Side-chain edits in a nanobody designed against ribonuclease VapC

This site on ribonuclease VapC, from an unclassified Chloroflexota bacterium, mixes nonpolar side chains with acidic and basic ones across helices, loops and a strand. A binder has to cover the nonpolar surface while leaving the nearby charges either paired or exposed to water. All structures and outcomes described here are computed, and none is measured experimentally.

Target sequence: MSRVFVDTSALLALLDRADPRHEPARAAFETLADSELMTHGYVVAETIAVTRRRLGVEGVITLLDDILPVIDVAPVEPAMHVKAQALYRESLSSGTSFVDRVSLAVIERDGITSALALDPDLAGPGLTLLPPP

Starting nanobody: QVQLVESGGGSVQPGESLRLSCQASGRFIRGLAMAWYRQAPGKQRELVARIVSNDKTFYGDSAWGRFTISRDNTRNTVYLQMTSLNVEDTAVYYCNGRDLVRLLSGEKADYWGRGTQVTVSS

The predicted pose of the binder on its target:
């Protein structure tokens, strides 16, 4: 099963054609047509909020109607939330966001080895970022 | 150039079933999000069902539990199986195809059929 985690950074770049990283993100997304794309609800909430601010209602409509339907959205279970919160508290100096801590927990739980992401902070052992940094 | 042609509409009585078909040409539907929309007289067009490229399906409130969208990539065809039809299902049903990759590139990505009439009356 070829599952690929989708991060906020990639979604934002996909939505904003003026983003200099738009074309790399779009090209990577196109290579994943036969892959199972997945994310979690905190990424969705974060992406909606940022998209609304940066791109307005039109960007949110594209996100909700066209992009999210092709992505499986997993719930964030209470135990995962608590674990991610503890890791976030422990590593405040790292700059890694709380949403990223939840993402790393989902990636570990589901054995994911590839991510559609433009944030190098998600890079780590056993996870390949698309597009490559 | 993608062209979509609907068929299978017609007149039926309440409680009966119909199967709509949408034949695509000019492109394989495998890479598209395909959908059925409908528009009743005096109403806005509304989503009935959508099937995305990974075969996940989504249904509008009016179709829940009664309609099933499916596709056959070898025949390049999308279907809408409608059961338990009632008078409020009377509408023109439109096939829609949407190419997300083209949409994200700012290109024409949205393709519509001409529609097929479904009429439910006793």
């Amino acid at each position: 099963m070829s599952r690929v985690f989708v991060d906020t950074s990639a979604l934002l770049a996909l939505l904003d054609r003026a983003d200099p990283r738009h074309e790399p993100a779009r090209a990577a997304f196109e290579t994943l047509a036969d892959s199972e794309l997945m994310t979690h609800g905190y990424v969705v909430a974060e992406t909606i909020a940022v998209t609304r601010r940066r791109l307005g209602v039109e960007g949110v409509i594209t996100l909700l109607d066209d992009i999210l339907p092709v992505i499986d959205v997993a719930p964030v279970e209470p135990a995962m939330h608590v674990k991610a919160q503890a890791l976030y508290r422990e590593s405040l100096s790292s700059g890694t966001s709380f949403v990223d801590r939840v993402s790393l927990a989902v990636i570990e739980r589901d054995g994911i080895t590839s991510a559609l992401a433009l944030d190098p902070d998600l890079a780590g052992p056993g996870l390949t970022l698309l597009p490559p940094p | 150039q993608v062209q979509l042609v609907e068929s299978g509409g017609g007149s039926v009585q309440p409680g009966e079933s119909l199967r709509l078909s949408c034949q695509a040409s000019g492109r394989f539907i495998r890479g598209l999000a395909m959908a059925w929309y409908r528009q009743a007289p005096g109403k806005q067009r509304e989503l009935v069902a959508r099937i995305v490229s990974n075969d996940k399906t989504f249904y509008g409130d009016s179709a829940w539990g009664r309609f099933t969208i499916s596709r056959d990539n070898t025949r390049n065809t999308v279907y809408l199986q409608m059961t338990s039809l009632n008078v409020e299902d009377t509408a023109v049903y439109y096939c829609n195809g949407r190419d997300l990759v083209r949409l994200l590139s700012g290109e024409k990505a949205d393709y519509w059929g001409r529609g097929t009439q479904v009429t439910v009356s006793s």

Residues are numbered sequentially along each chain, without an antibody numbering scheme. In the starting model, the nanobody's CDR3 binding loop lies against the target's helices, while CDR2 meets target P69, V70 and D72. Each step edits the best design so far, initially the starting nanobody, and is compared with it.

Step 1. L100I and L104I, both in CDR3, are together predicted to weaken binding greatly. Binder L100 rests against target F29, D66 and I67, while L104 lies against target L14, R26 and F29 and makes a backbone hydrogen bond to H22. The variant has no reliable placement on the target. Isoleucine branches closer to the backbone than leucine and may fit this helical surface poorly, although the two effects cannot be separated.

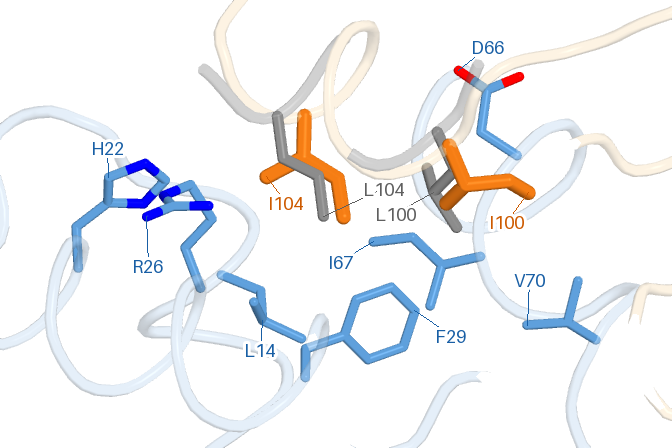
L100I and L104I near target L14, R26, F29, D66 and I67, with old side chains in gray, new ones in orange and target residues in blue. Dashes in these pictures mark polar contacts in a single prediction; the text counts only contacts that most of the models share.

Step 2. With S53T in CDR2 and G106R in CDR3, the design ranks far lower. Binder S53 only grazes target V70, as G106 does target R17, and the edited complex is too uncertain to show new contacts. An arginine at 106 would bring bulk and positive charge toward R17, a plausible cost, but S53T may also contribute.

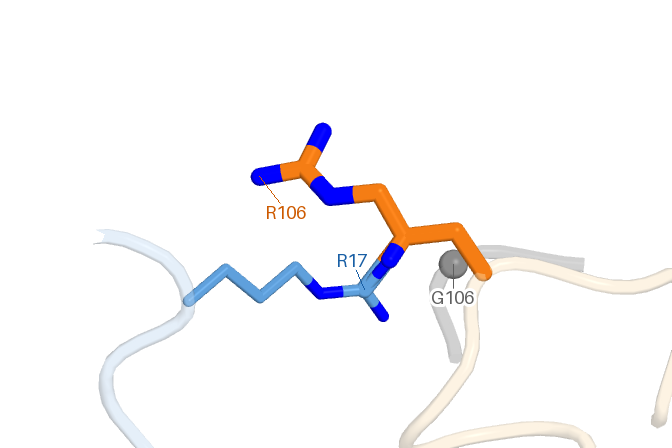
G106R beside target R17.

Step 3. L100R is expected to hurt severely. The CDR3 leucine covers target F29 and I67 and also contacts D66. Arginine could in principle pair with that aspartate, but no dependable binding arrangement emerges. A likely reason is that a long, charged side chain replaces a compact hydrocarbon on a partly nonpolar surface.

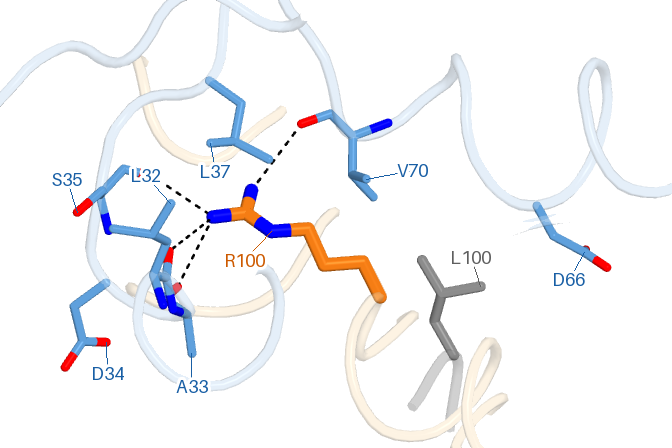
L100R with surrounding target residues, including L32, D34, D66 and V70.

Step 4. The modelled interface deteriorates sharply with G106P. This CDR3 glycine has only marginal contact with target R17, yet the proline variant cannot be positioned with confidence. Glycine permits backbone angles that proline's ring forbids, so the cost may lie in the shape of the loop.

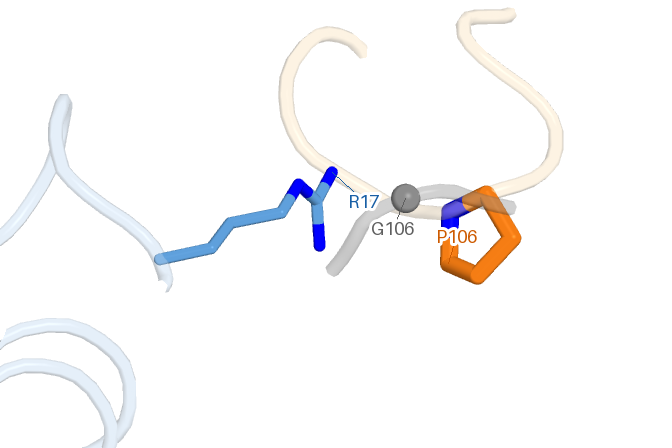
G106P beside target R17.

Step 5. Combining R98K and S105Y in CDR3 is predicted to weaken binding greatly. Binder R98 lies against target D66 and forms a salt bridge with it, whereas S105 just brushes target R17 and R26. The variant's contacts are unresolved. Lysine alters the geometry of the charged group and tyrosine adds a large ring, and either could disturb the fit.

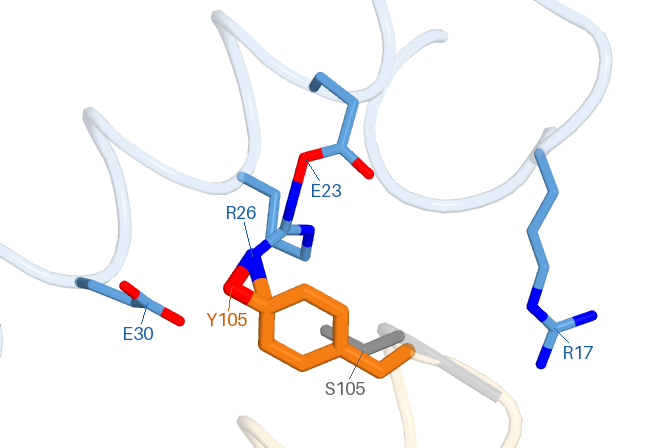
S105Y among target R17, E23, R26 and E30.

Step 6. The CDR3 pair L103R and L104S ranks far lower. Binder L103 sits against target D66 and L104 covers target L14, R26 and F29, but the variant finds no convincing position. Serine would leave much of that surface uncovered, and any attraction between the new arginine and D66 appears insufficient to rescue the pair. Neither edit is isolated here.

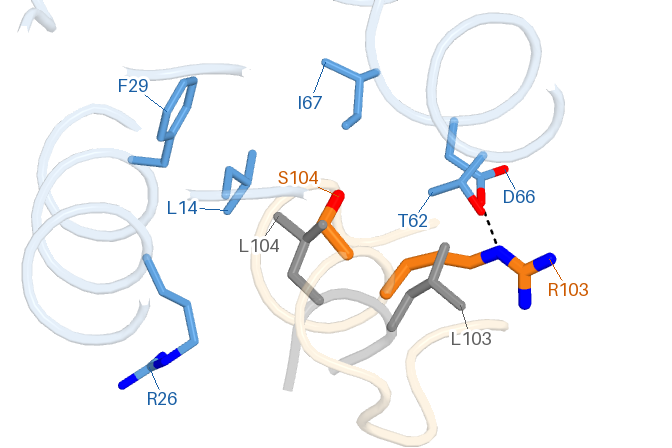
L103R and L104S with target L14, R26, F29, T62, D66 and I67.

Step 7. V52I, in CDR2, is expected to hurt badly. The valine nestles against P69 and V70 in a target loop, and with isoleucine the binding orientation becomes uncertain. Both side chains are nonpolar and branch near the backbone, which suggests that there is little room for the extra carbon.

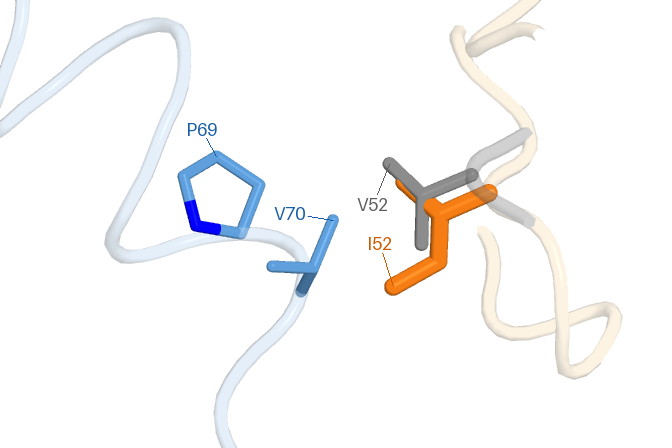
V52I overlaid on the earlier design's pose, beside target P69 and V70.

Step 8. When K56R in CDR2 accompanies L104Q in CDR3, the modelled interface deteriorates greatly. Binder K56 forms a salt bridge with D72 on a target strand, and L104 contacts target L14, R26 and F29. No trustworthy contacts can be assigned to the replacements. Arginine keeps the charge, while glutamine brings a polar amide to a largely nonpolar patch, so L104Q is the likelier cause on chemical grounds, although K56R cannot be excluded.

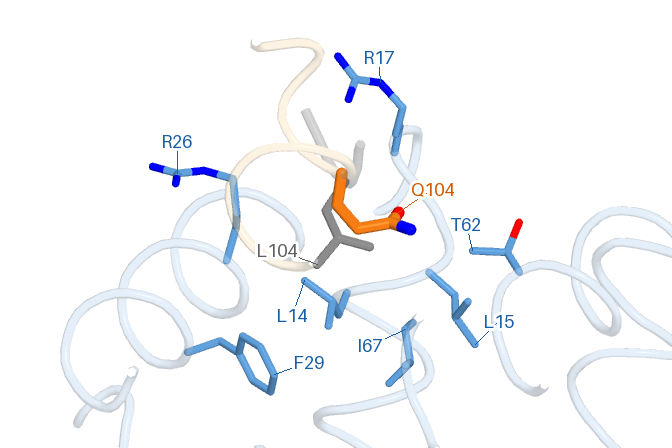
L104Q with nearby target residues, including L14, R26 and F29.

Step 9. V101E leaves the ranking about the same and is not carried forward. At this CDR3 position, glutamate keeps the valine's contact with target E30 but places like charges close together. Binder V52 also loses its contact with target V70. The contacts do not explain why these apparent costs are tolerated, though exposure to water could soften the repulsion.

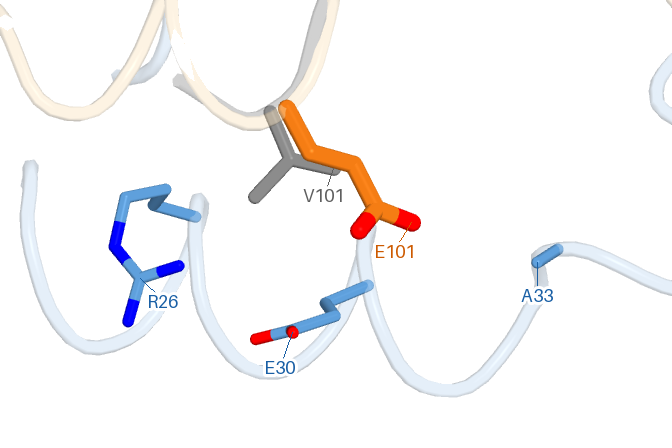
V101E near target R26, E30 and A33.

Step 10. R98K alone is predicted to weaken binding. The arginine's contact and salt bridge with target D66 give way to an ill-defined complex. Positive charge alone seems insufficient, perhaps because lysine lacks the reach and the flat, hydrogen-bonding guanidinium group of arginine. The loss is smaller than in step 5, suggesting that S105Y adds a cost there.

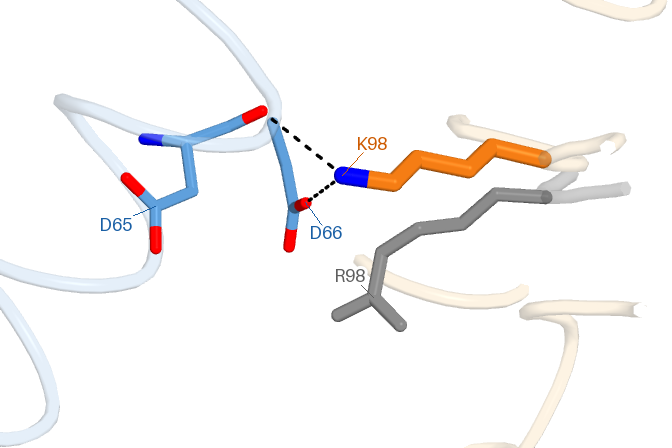
R98K beside target D65 and D66.

Step 11. Predicted binding is essentially unchanged by S53M, and the edit is not kept. Methionine, like serine, only skims target V70, so the longer CDR2 side chain apparently finds little to cover. A salt bridge appears between binder R30 and target D34 without lifting the ranking.

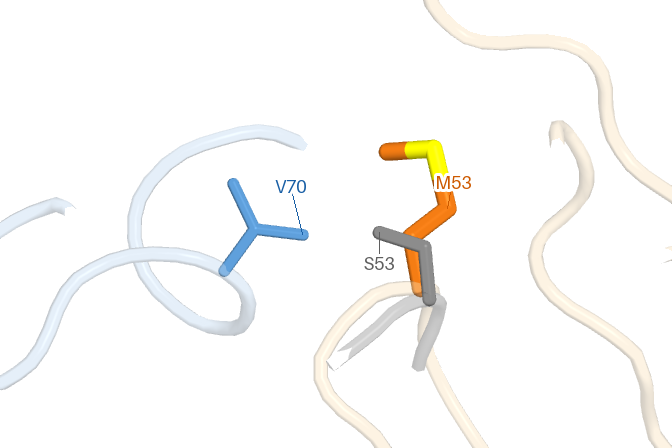
S53M beside target V70.

Step 12. V101M is predicted to strengthen binding, and this variant becomes the best design so far. Where valine contacts target E30, methionine reaches both F29 and E30 and makes a backbone hydrogen bond to target R26. Its flexible, nonpolar chain plausibly suits the aromatic ring of F29. Elsewhere, binder K56 gains a hydrogen bond to the backbone of target P69, while binder L100 loses contact with target I67.

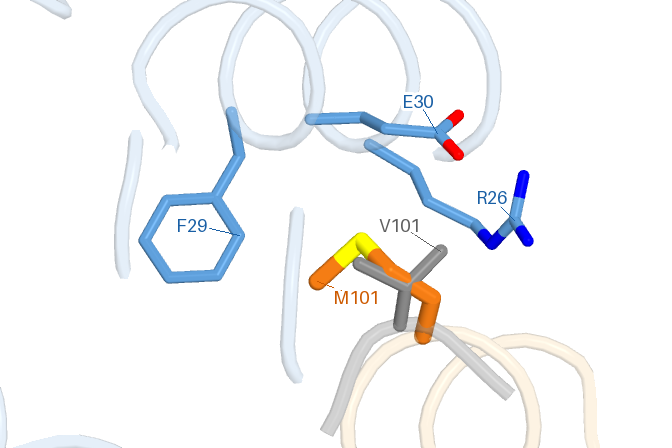
V101M with target R26, F29 and E30.

Step 13. G106T, made on the design carrying M101, ranks far lower. The glycine's faint contact with target R17 offers little to lose, yet the variant lacks a reliable placement. Together with the proline result and the arginine-containing pair, this suggests that CDR3 needs glycine's small size or backbone freedom here.

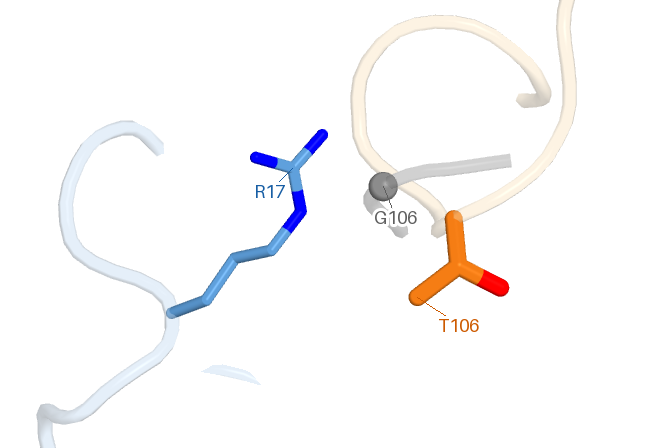
G106T beside target R17.

Step 14. R102K is expected neither to help nor to hurt appreciably, and R102 stays. Neither side chain has a persistent contact with the target. Although this CDR3 position lies between interface residues, it probably faces solvent, where one basic side chain can stand in for another.

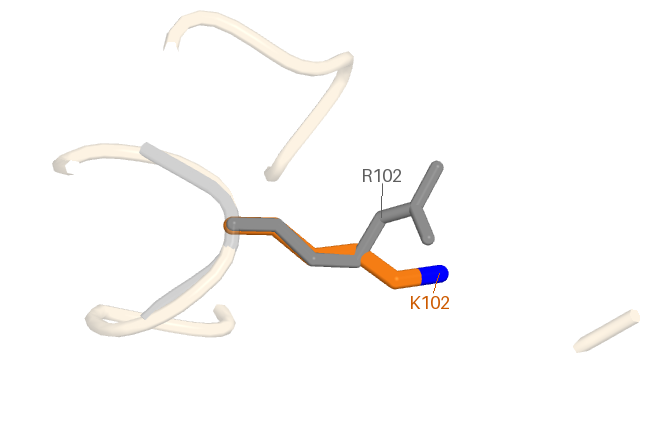
R102K, with no target residue close enough to be drawn.

Step 15. With S53D in CDR2 and S105Y in CDR3, the modelled interface deteriorates severely. In the best design so far, binder S53 lightly touches target V70 and binder S105 hydrogen-bonds to target R26. The edited complex is too uncertain for comparison. Tyrosine may be too large to reproduce the serine's bond, and crowding would also fit step 5, but aspartate introduces a charge near V70 and neither edit is tested alone.

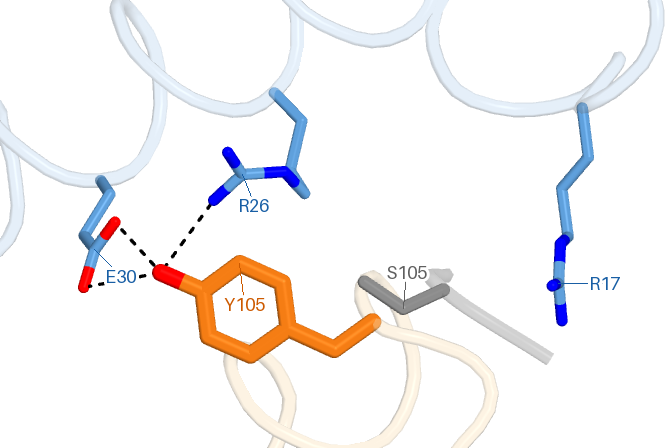
S105Y near target R17, R26 and E30.

Step 16. R98S is predicted to weaken binding greatly. Serine scarcely reaches target D66, so the arginine's close contact and salt bridge disappear. Hydrogen bonds from binder K56 to the target P69 backbone and from binder S105 to target R26 are also lost. These wider losses suggest that the R98 salt bridge helps to seat both CDR2 and CDR3.

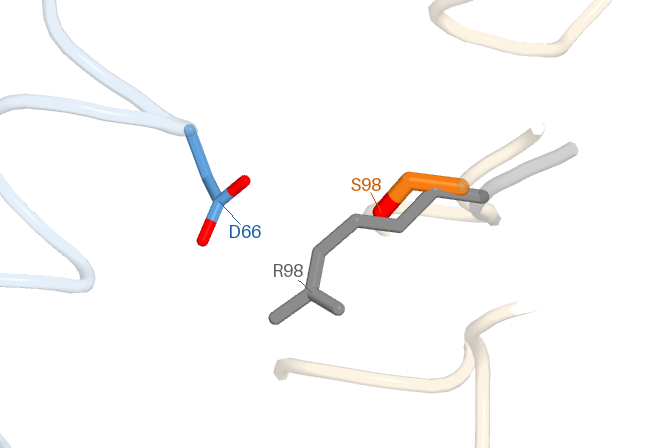
R98S beside target D66.

Step 17. The design with R30K in CDR1 and A109P in CDR3 ranks higher, and both edits are kept. Lysine preserves the salt bridge to target D34 that R30 makes in the preceding best design, while neither alanine nor proline at 109 contacts the target steadily. Binder N54 gains a hydrogen bond to the backbone of target V70, and M101 now also leans against target R26. Proline may stiffen CDR3 in a useful shape, or lysine may shift the binder's seating, but the gain cannot be assigned to either.

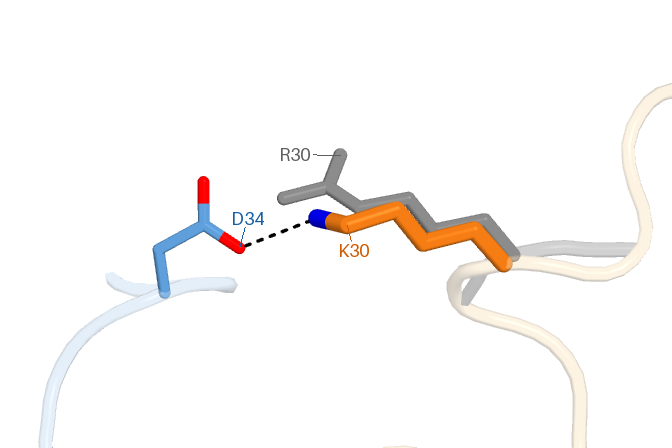
R30K beside target D34.

The best design overall carries R30K, V101M and A109P. It ranks far higher than the starting nanobody, and its interface is predicted with confidence.

Final nanobody: QVQLVESGGGSVQPGESLRLSCQASGRFIKGLAMAWYRQAPGKQRELVARIVSNDKTFYGDSAWGRFTISRDNTRNTVYLQMTSLNVEDTAVYYCNGRDLMRLLSGEKPDYWGRGTQVTVSS

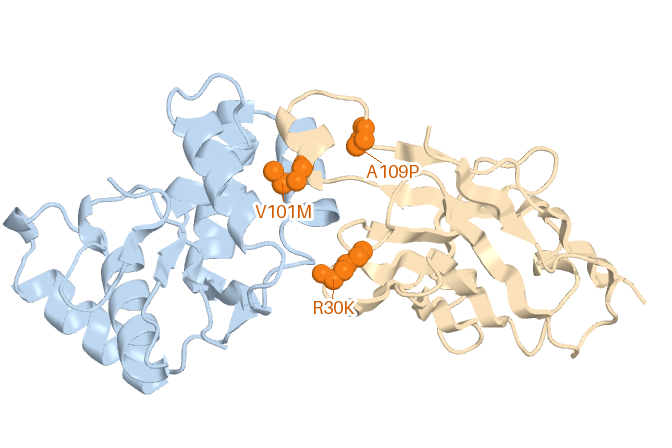
The whole final complex, with the target in pale blue, the binder in pale orange and side chains that differ from the start as orange spheres.

Against this target, the predictions favor a nonpolar CDR3 surface anchored by an arginine. In the final model, binder R98 pairs with target D66, L100 covers target F29, D66 and I67, and L103 meets target T62 and D66. Binder L104 lies against target L14, R26 and F29, and methionine is preferred to valine at 101, where it extends onto F29. In CDR2, a compact valine at 52 suits target P69 and V70, and the aromatic F58, never edited, also covers P69. Polar contacts complete the interface: binder K30 and K56 pair with target D34 and D72, while binder N54 and K56 hydrogen-bond to the backbone of target V70 and I71, respectively.

The predictions also favor keeping glycine at binder position 106 and, less certainly, serine at 105, while K30 and P109 are supported only as a pair. They disfavor shortening R98, placing arginine at 100 or enlarging V52 even to isoleucine. Replacing L104 also looks risky, although that evidence comes entirely from combined edits. Binder positions 53 and 102 accept methionine and lysine, respectively, with no predicted gain. At the closely fitted positions, retaining charge or hydrophobicity appears insufficient unless the side chain's shape also suits the target.